User: What is the target, and where does the binder sit?

Reply: It is chorismate mutase from Bacilli, an enzyme of aromatic amino acid biosynthesis. The modelled site is a stretch of beta sheet with neighboring helices and loops.

User: The target sequence is MTRGVRGATTIQENNAEEIVLRTEELVKAMVEQNNIKSDDVSHVFISVTKDVTDGFPAKALRKIDDSWKYVPVMCMTEIDVPDSLAKCIRVMMVIRTDKTQQEINHVFHNNAVKLRPDLLQKDGE
The starting design, a 76-residue minibinder, is GSKYDVDATYDYEGNWLYVVETAEKNGIDFAMEQYIPLGDIEPEDLSEEQLEEYIDMAIELFEAMVDEYLDWAANR

Predicted structure:
Amino acid sequence: MTRGVRGATTIQENNAEEIVLRTEELVKAMVEQNNIKSDDVSHVFISVTKDVTDGFPAKALRKIDDSWKYVPVMCMTEIDVPDSLAKCIRVMMVIRTDKTQQEINHVFHNNAVKLRPDLLQKDGE
Amino acid sequence: GSKYDVDATYDYEGNWLYVVETAEKNGIDFAMEQYIPLGDIEPEDLSEEQLEEYIDMAIELFEAMVDEYLDWAANR
């Protein structure tokens, strides 16, 4: 079964080192909290807001361990929407898993806690 | 610009071809980074034909992922 695992974080400064560091922290937490093995990952999408430009966040996946170099990663920019969360990095991992949608642990760090699923999605709505 | 731009370089630290693809589609800027392991092929032994094949495969994957992302976005 293929499912998406979502993560999001924010940075303080548009700085390549921080972009990679915060993305690394986020993706390691996503991997740990969902027991993800790189062999079970089909691919990864990373989106950034337009104010995140100094570095390539995909580098963070290579810091998990060497096996992640085989996982395809694509980055994209988000359309600039007024009042949206600034300096935001979002990650979607597409994984093969036996977990249900409710068993997937989506991860939100720093100011991205405003994006938590319990604040955006409600059953029966 | 063109619909796709691609840049490829050798990464001697890991012995792979490092490929970066960029494109704009539907108002979204896409960038993809791929590491293609060369195995036992030394950089000076990589033929022009092998290089073209690796780049073509990288572009095909990039195009497929762009289409997948756009399909997901349309179905939200």
How do they meet?

Reply: The binder's third strand pairs with the target's backbone at Cys75 and Thr77, while its helix covers the target's Phe45, Pro72, Met74 and Met76. All structures and outcomes here come from prediction, and none is a laboratory measurement.

User: What happens on changing the binder's glutamate 33 to aspartate? It sits in the third strand, against the target's Phe56.

Reply: The calculation favors it, and this becomes the best design so far. Asp33 forms a salt bridge with the target's Arg62, and the binder's Trp16 picks up the target's Tyr70. The shorter side chain probably holds its charge in a better place for the arginine.

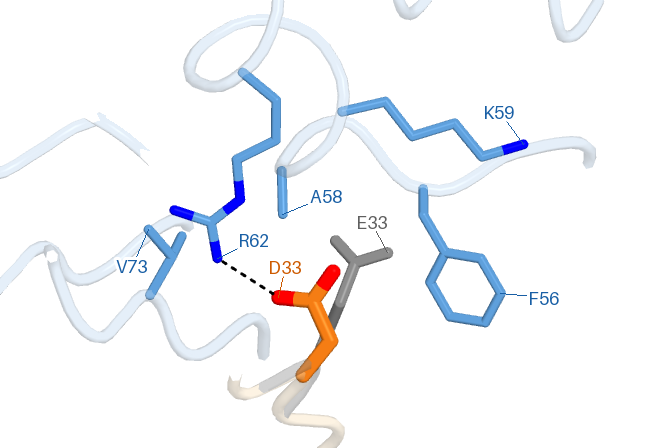
Glutamate 33 to aspartate near the target's Phe56 and Arg62, with the old side chain gray, the new one orange and target residues blue. Each close-up shows one of several predicted models, with close polar atoms joined by dashes; the description keeps to bonds found in a majority of the models.

User: With that in place, what about valine 66 to isoleucine, where the binder's helix touches the target's Met74?

Reply: This is predicted to be beneficial and is carried forward. Ile66 keeps the same partner, and its extra carbon may fill the space beside the methionine more snugly, though the binder's Asp29 loses some contact with the target's Thr77.

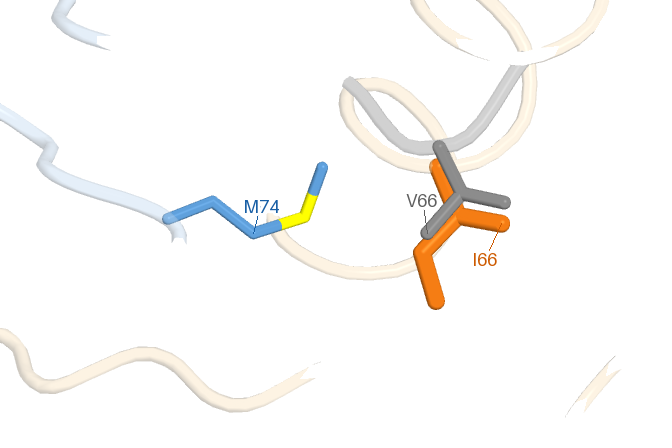
Valine 66 to isoleucine beside the target's Met74.

User: Phe62 in the binder's helix also leans on Met74. How does phenylalanine 62 to tyrosine fare?

Reply: It is expected to hurt, so Phe62 stays. Tyr62 still meets Met74, but its added hydroxyl may be hard to accommodate in these nonpolar surroundings.

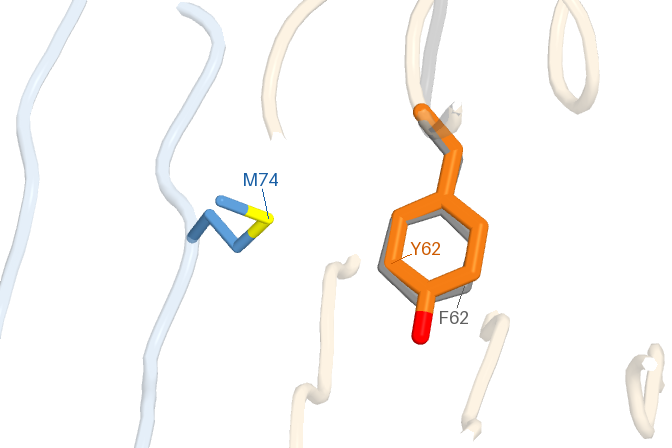
Phenylalanine 62 to tyrosine beside the target's Met74.

User: Suppose a variant combines aspartate 11 to glutamate, alanine 31 to glutamine and phenylalanine 62 to histidine. In the first strand, Asp11 forms a salt bridge with the target's Lys69. In the third, Ala31 touches the target's Phe56 and hydrogen-bonds through its backbone to Cys75. Phe62 meets Met74.

Reply: Together they are predicted to be neutral and are not kept. Glu11 loses the salt bridge, while Gln31 and His62 retain their predecessors' partners. Histidine's compact ring may stand in for phenylalanine, although the edits could be offsetting one another.

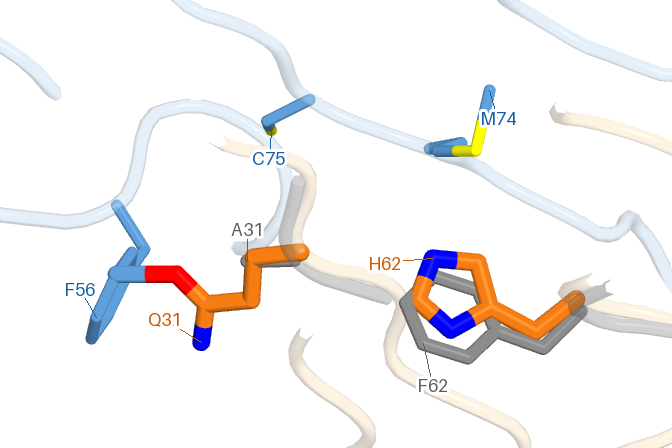
Alanine 31 to glutamine and phenylalanine 62 to histidine, with the target's Phe56, Met74 and Cys75.

User: And phenylalanine 62 to glutamate, at that same contact with Met74?

Reply: The calculation disfavors it. Glu62 only grazes the methionine, and the binder's Leu61 comes away from the target's Pro72. A carboxylate is probably a poor substitute for a ring on this greasy surface.

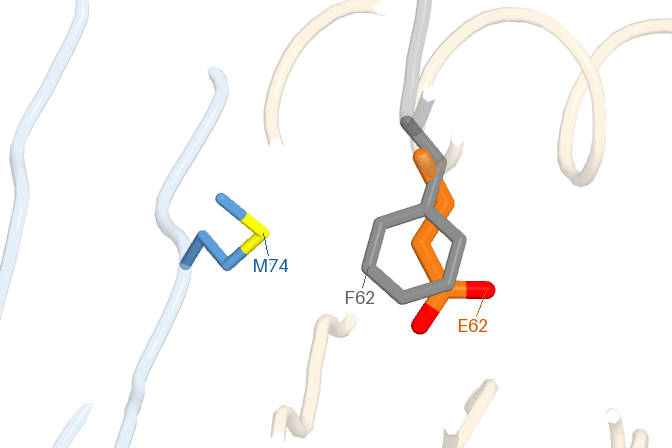
Phenylalanine 62 to glutamate near the target's Met74.

User: What does aspartate 11 to glutamate do alone, given Asp11's salt bridge to the target's Lys69?

Reply: No real change is expected, and Asp11 stays. Glu11 has no lasting hold on the target, which suggests that the salt bridge contributes little.

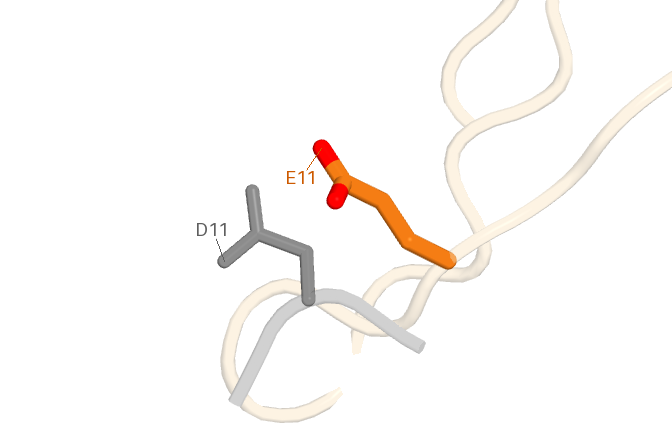
Aspartate 11 to glutamate, with the old binder laid onto the new pose and no target residue close enough to draw.

User: What about valine 20 to glutamate, alanine 31 to tyrosine and glutamate 42 to alanine together? Ala31 touches the target's Phe56 and pairs with Cys75. Val20, in the second strand, and Glu42, in a loop, have no regular partner on the target.

Reply: This variant is strongly favored by the calculation and becomes the best design so far. Tyr31 keeps the backbone bond and lies against the target's Phe56, Ala58 and Cys75. Glu20 forms a salt bridge with the target's Lys59, while Ala42 stays clear of the interface. The binder's Asp33 also settles against the target's Arg62, and its Met65 reaches the target's Val73. Both the ring and the new charge pair plausibly help, but this variant cannot divide the credit.

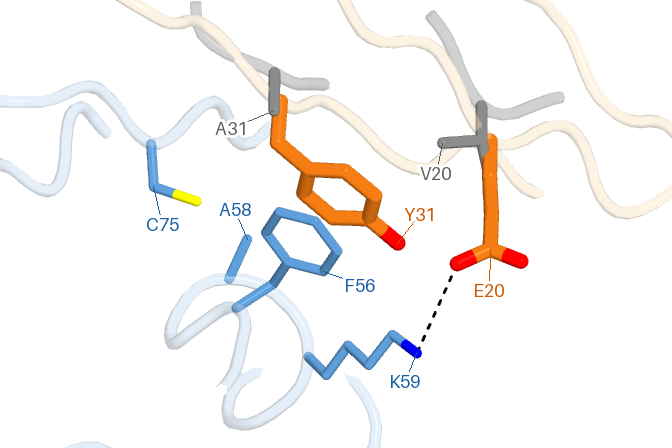
Alanine 31 to tyrosine and valine 20 to glutamate, with the target's Phe56, Ala58, Lys59 and Cys75.

User: In that design Asp11 only brushes the target's Lys69. How does aspartate 11 to glutamate do here?

Reply: Again the prediction is neutral, and the edit is left out. Glu11 finds no consistent partner, in keeping with a peripheral position.

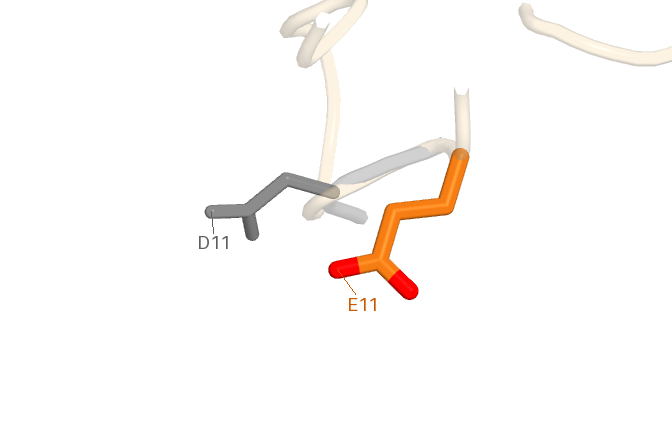
Aspartate 11 to glutamate, with the old binder superimposed on the new pose and no target residue within drawing range.

User: And phenylalanine 62 to tyrosine in this background, with Phe62 still against the target's Met74?

Reply: It is predicted to be deleterious here too. The Met74 contact persists, so the contacts don't explain the loss, though a poorly placed hydroxyl remains plausible.

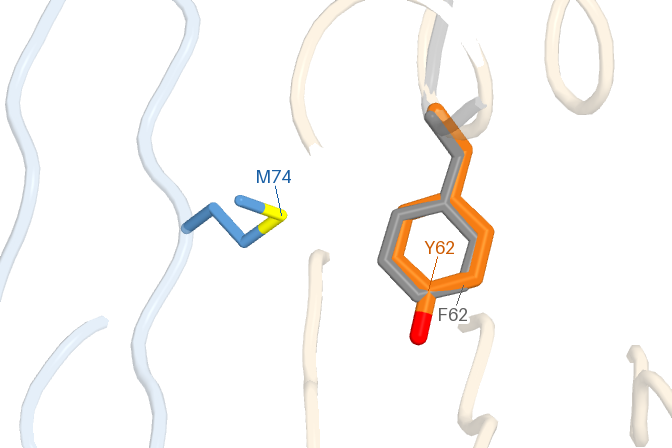
Phenylalanine 62 to tyrosine next to the target's Met74.

User: The binder's Glu21, in the second strand, doesn't engage the target. What about glutamate 21 to methionine?

Reply: The calculation is indifferent, so Glu21 stays. Met21 doesn't engage it either, which probably explains why removing the charge matters so little.

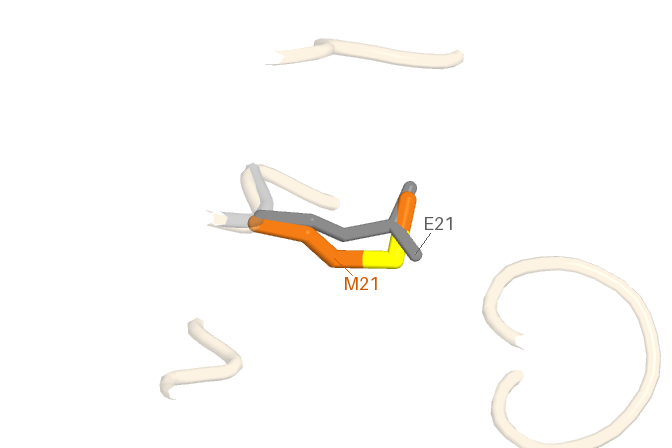
Glutamate 21 to methionine, with no target residue near enough to show.

User: Consider asparagine 26 to glutamine in a loop, glutamine 34 to glutamate in the third strand and methionine 57 to glutamate in the helix. None of these binder residues has a stable contact with the target.

Reply: The combination is expected neither to help nor to hurt, and is set aside. The replacements also make no stable contact, so the added negative charge apparently finds no partner.

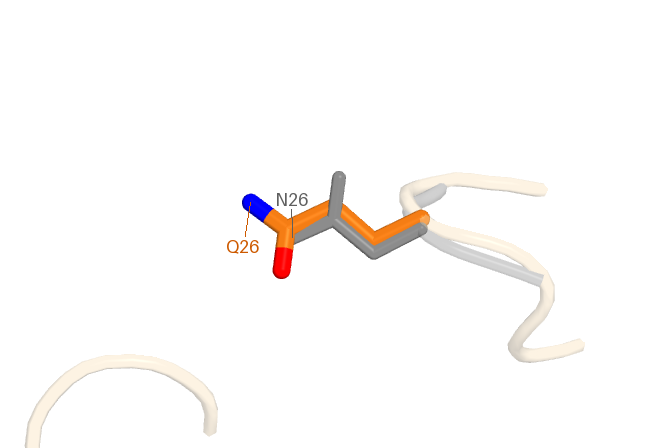
Asparagine 26 to glutamine, with no target residue close enough to draw.

User: What if glutamate 21 to methionine and phenylalanine 62 to tyrosine come with alanine 73 to leucine, near the end of the binder's helix? Of the old residues, only Phe62 touches the target, at Met74.

Reply: That is predicted to be strongly deleterious. Tyr62 loses Met74, Leu73 just skims the target's Ile79, and Met21 remains uninvolved. The binder's Met32 also leaves the target's Pro72, while its Leu61 moves in, suggesting a shifted fit. Tyr62 is already disfavored alone, and the bulkier Leu73 may add to the damage, but it is not tested separately.

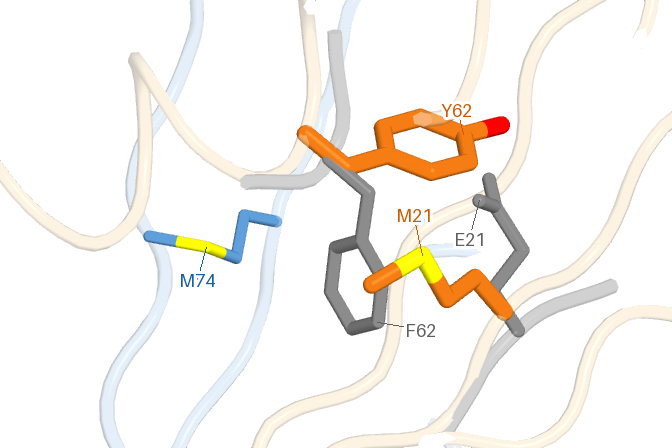
Phenylalanine 62 to tyrosine and glutamate 21 to methionine, with the target's Met74.

User: How about threonine 9 to serine, at a first-strand position with no persistent target contact?

Reply: It comes out neutral in the calculation and is not adopted. Ser9 is equally uninvolved, so the interface presumably has no use for the lost methyl group.

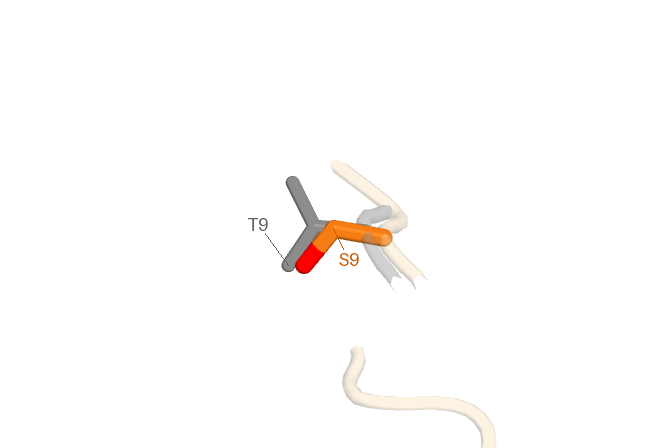
Threonine 9 to serine, with no target residue in drawing range.

User: The binder's Tyr31 lies against the target's Phe56, Ala58 and Cys75. What does tyrosine 31 to glutamine do?

Reply: It is expected to hurt badly. Gln31 keeps Phe56 and the backbone bond, but loses the close fit against Ala58 and Cys75. The salt bridge from the binder's Glu20 to the target's Lys59 goes too, and the binder's Asp33 and Met65 lose some contact. The ring therefore seems to steady its neighbors as well as covering the target.

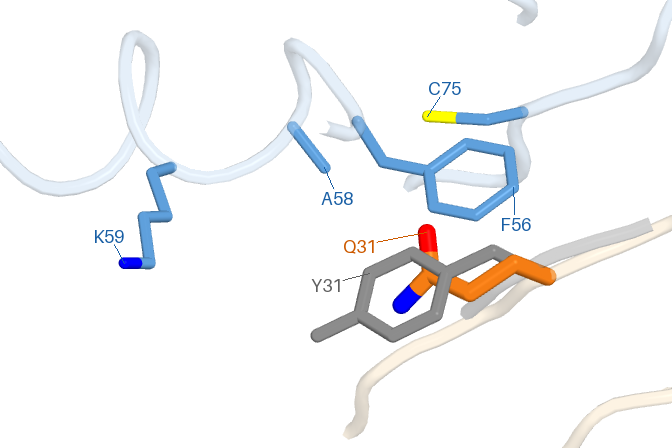
Tyrosine 31 to glutamine, with the target's Phe56, Ala58, Lys59 and Cys75.

User: And tyrosine 69 to isoleucine? In the binder's helix, Tyr69 spans the target's Phe45, Met74 and Met76.

Reply: The calculation strongly disfavors it. Ile69 retains only Phe45. Being hydrophobic is apparently not enough, since the shorter, branched side chain fails to reach the methionines.

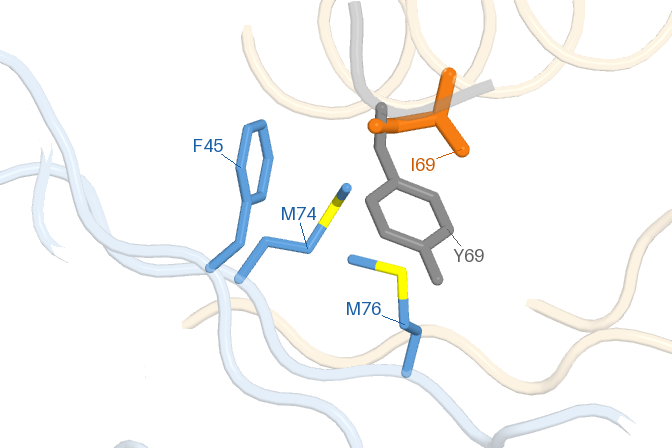
Tyrosine 69 to isoleucine, with the target's Phe45, Met74 and Met76.

User: What about tyrosine 31 to alanine, putting the starting residue where the ring meets the target's Phe56, Ala58 and Cys75?

Reply: This is predicted to be deleterious, so Tyr31 stays. Like glutamine, Ala31 keeps Phe56 and the backbone bond, while the Ala58 contact and Glu20's salt bridge disappear. This supports a real contribution from tyrosine to the earlier combined gain. The contacts don't show why glutamine costs more than alanine.

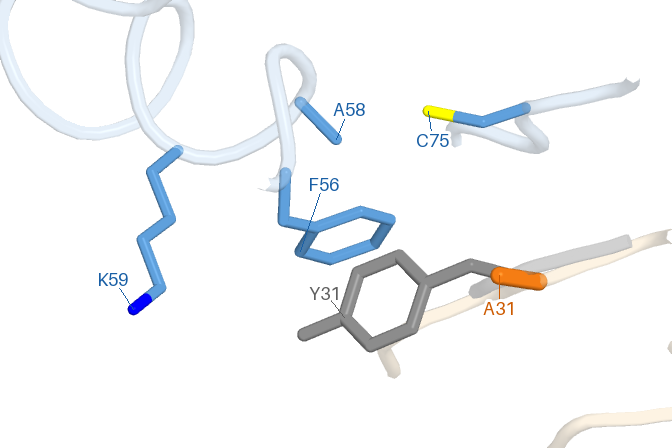
Tyrosine 31 to alanine, with the target's Phe56, Ala58, Lys59 and Cys75.

User: Which design is best overall?

Reply: The one carrying Glu20, Tyr31, Asp33, Ala42 and Ile66, which is strongly favored over the start and has a confidently predicted interface.
Its sequence is GSKYDVDATYDYEGNWLYVEETAEKNGIDFYMDQYIPLGDIAPEDLSEEQLEEYIDMAIELFEAMIDEYLDWAANR

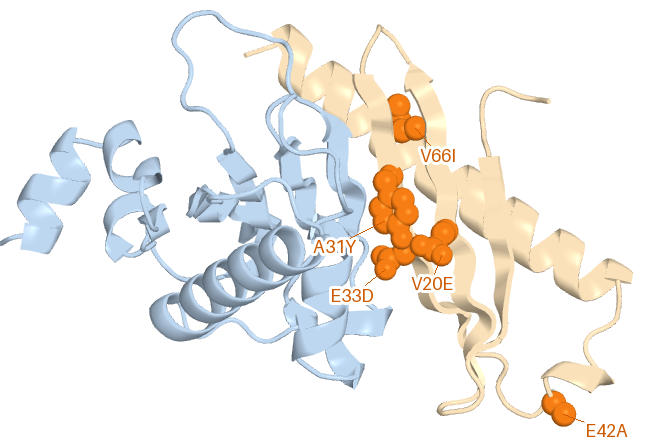
The whole final complex, with the target pale blue, the binder pale orange and side chains that differ from the start as orange spheres.

User: So what does this target want from a binder?

Reply: The predictions favor a strand paired with the target's Cys75 and Thr77, carrying tyrosine at binder position 31 to cover the target's Phe56 and Ala58. Beside it, they favor aspartate at 33 for the target's Arg62. Glutamate at 20 pairs with the target's Lys59, though its separate worth is untested.

Over the target's Phe45, Met74 and Met76, they favor a closely fitted, largely nonpolar helix face, with phenylalanine at 62, isoleucine at 66 and the long reach of tyrosine at 69. The binder's Phe30, Met32 and Met65 complete that surface but are never varied.

The edits tried at binder positions 9, 11, 21, 26, 34 and 57 offer little predicted gain. The ones to avoid, by these predictions, are tyrosine or glutamate at 62 and replacing the rings at 31 and 69 with smaller side chains.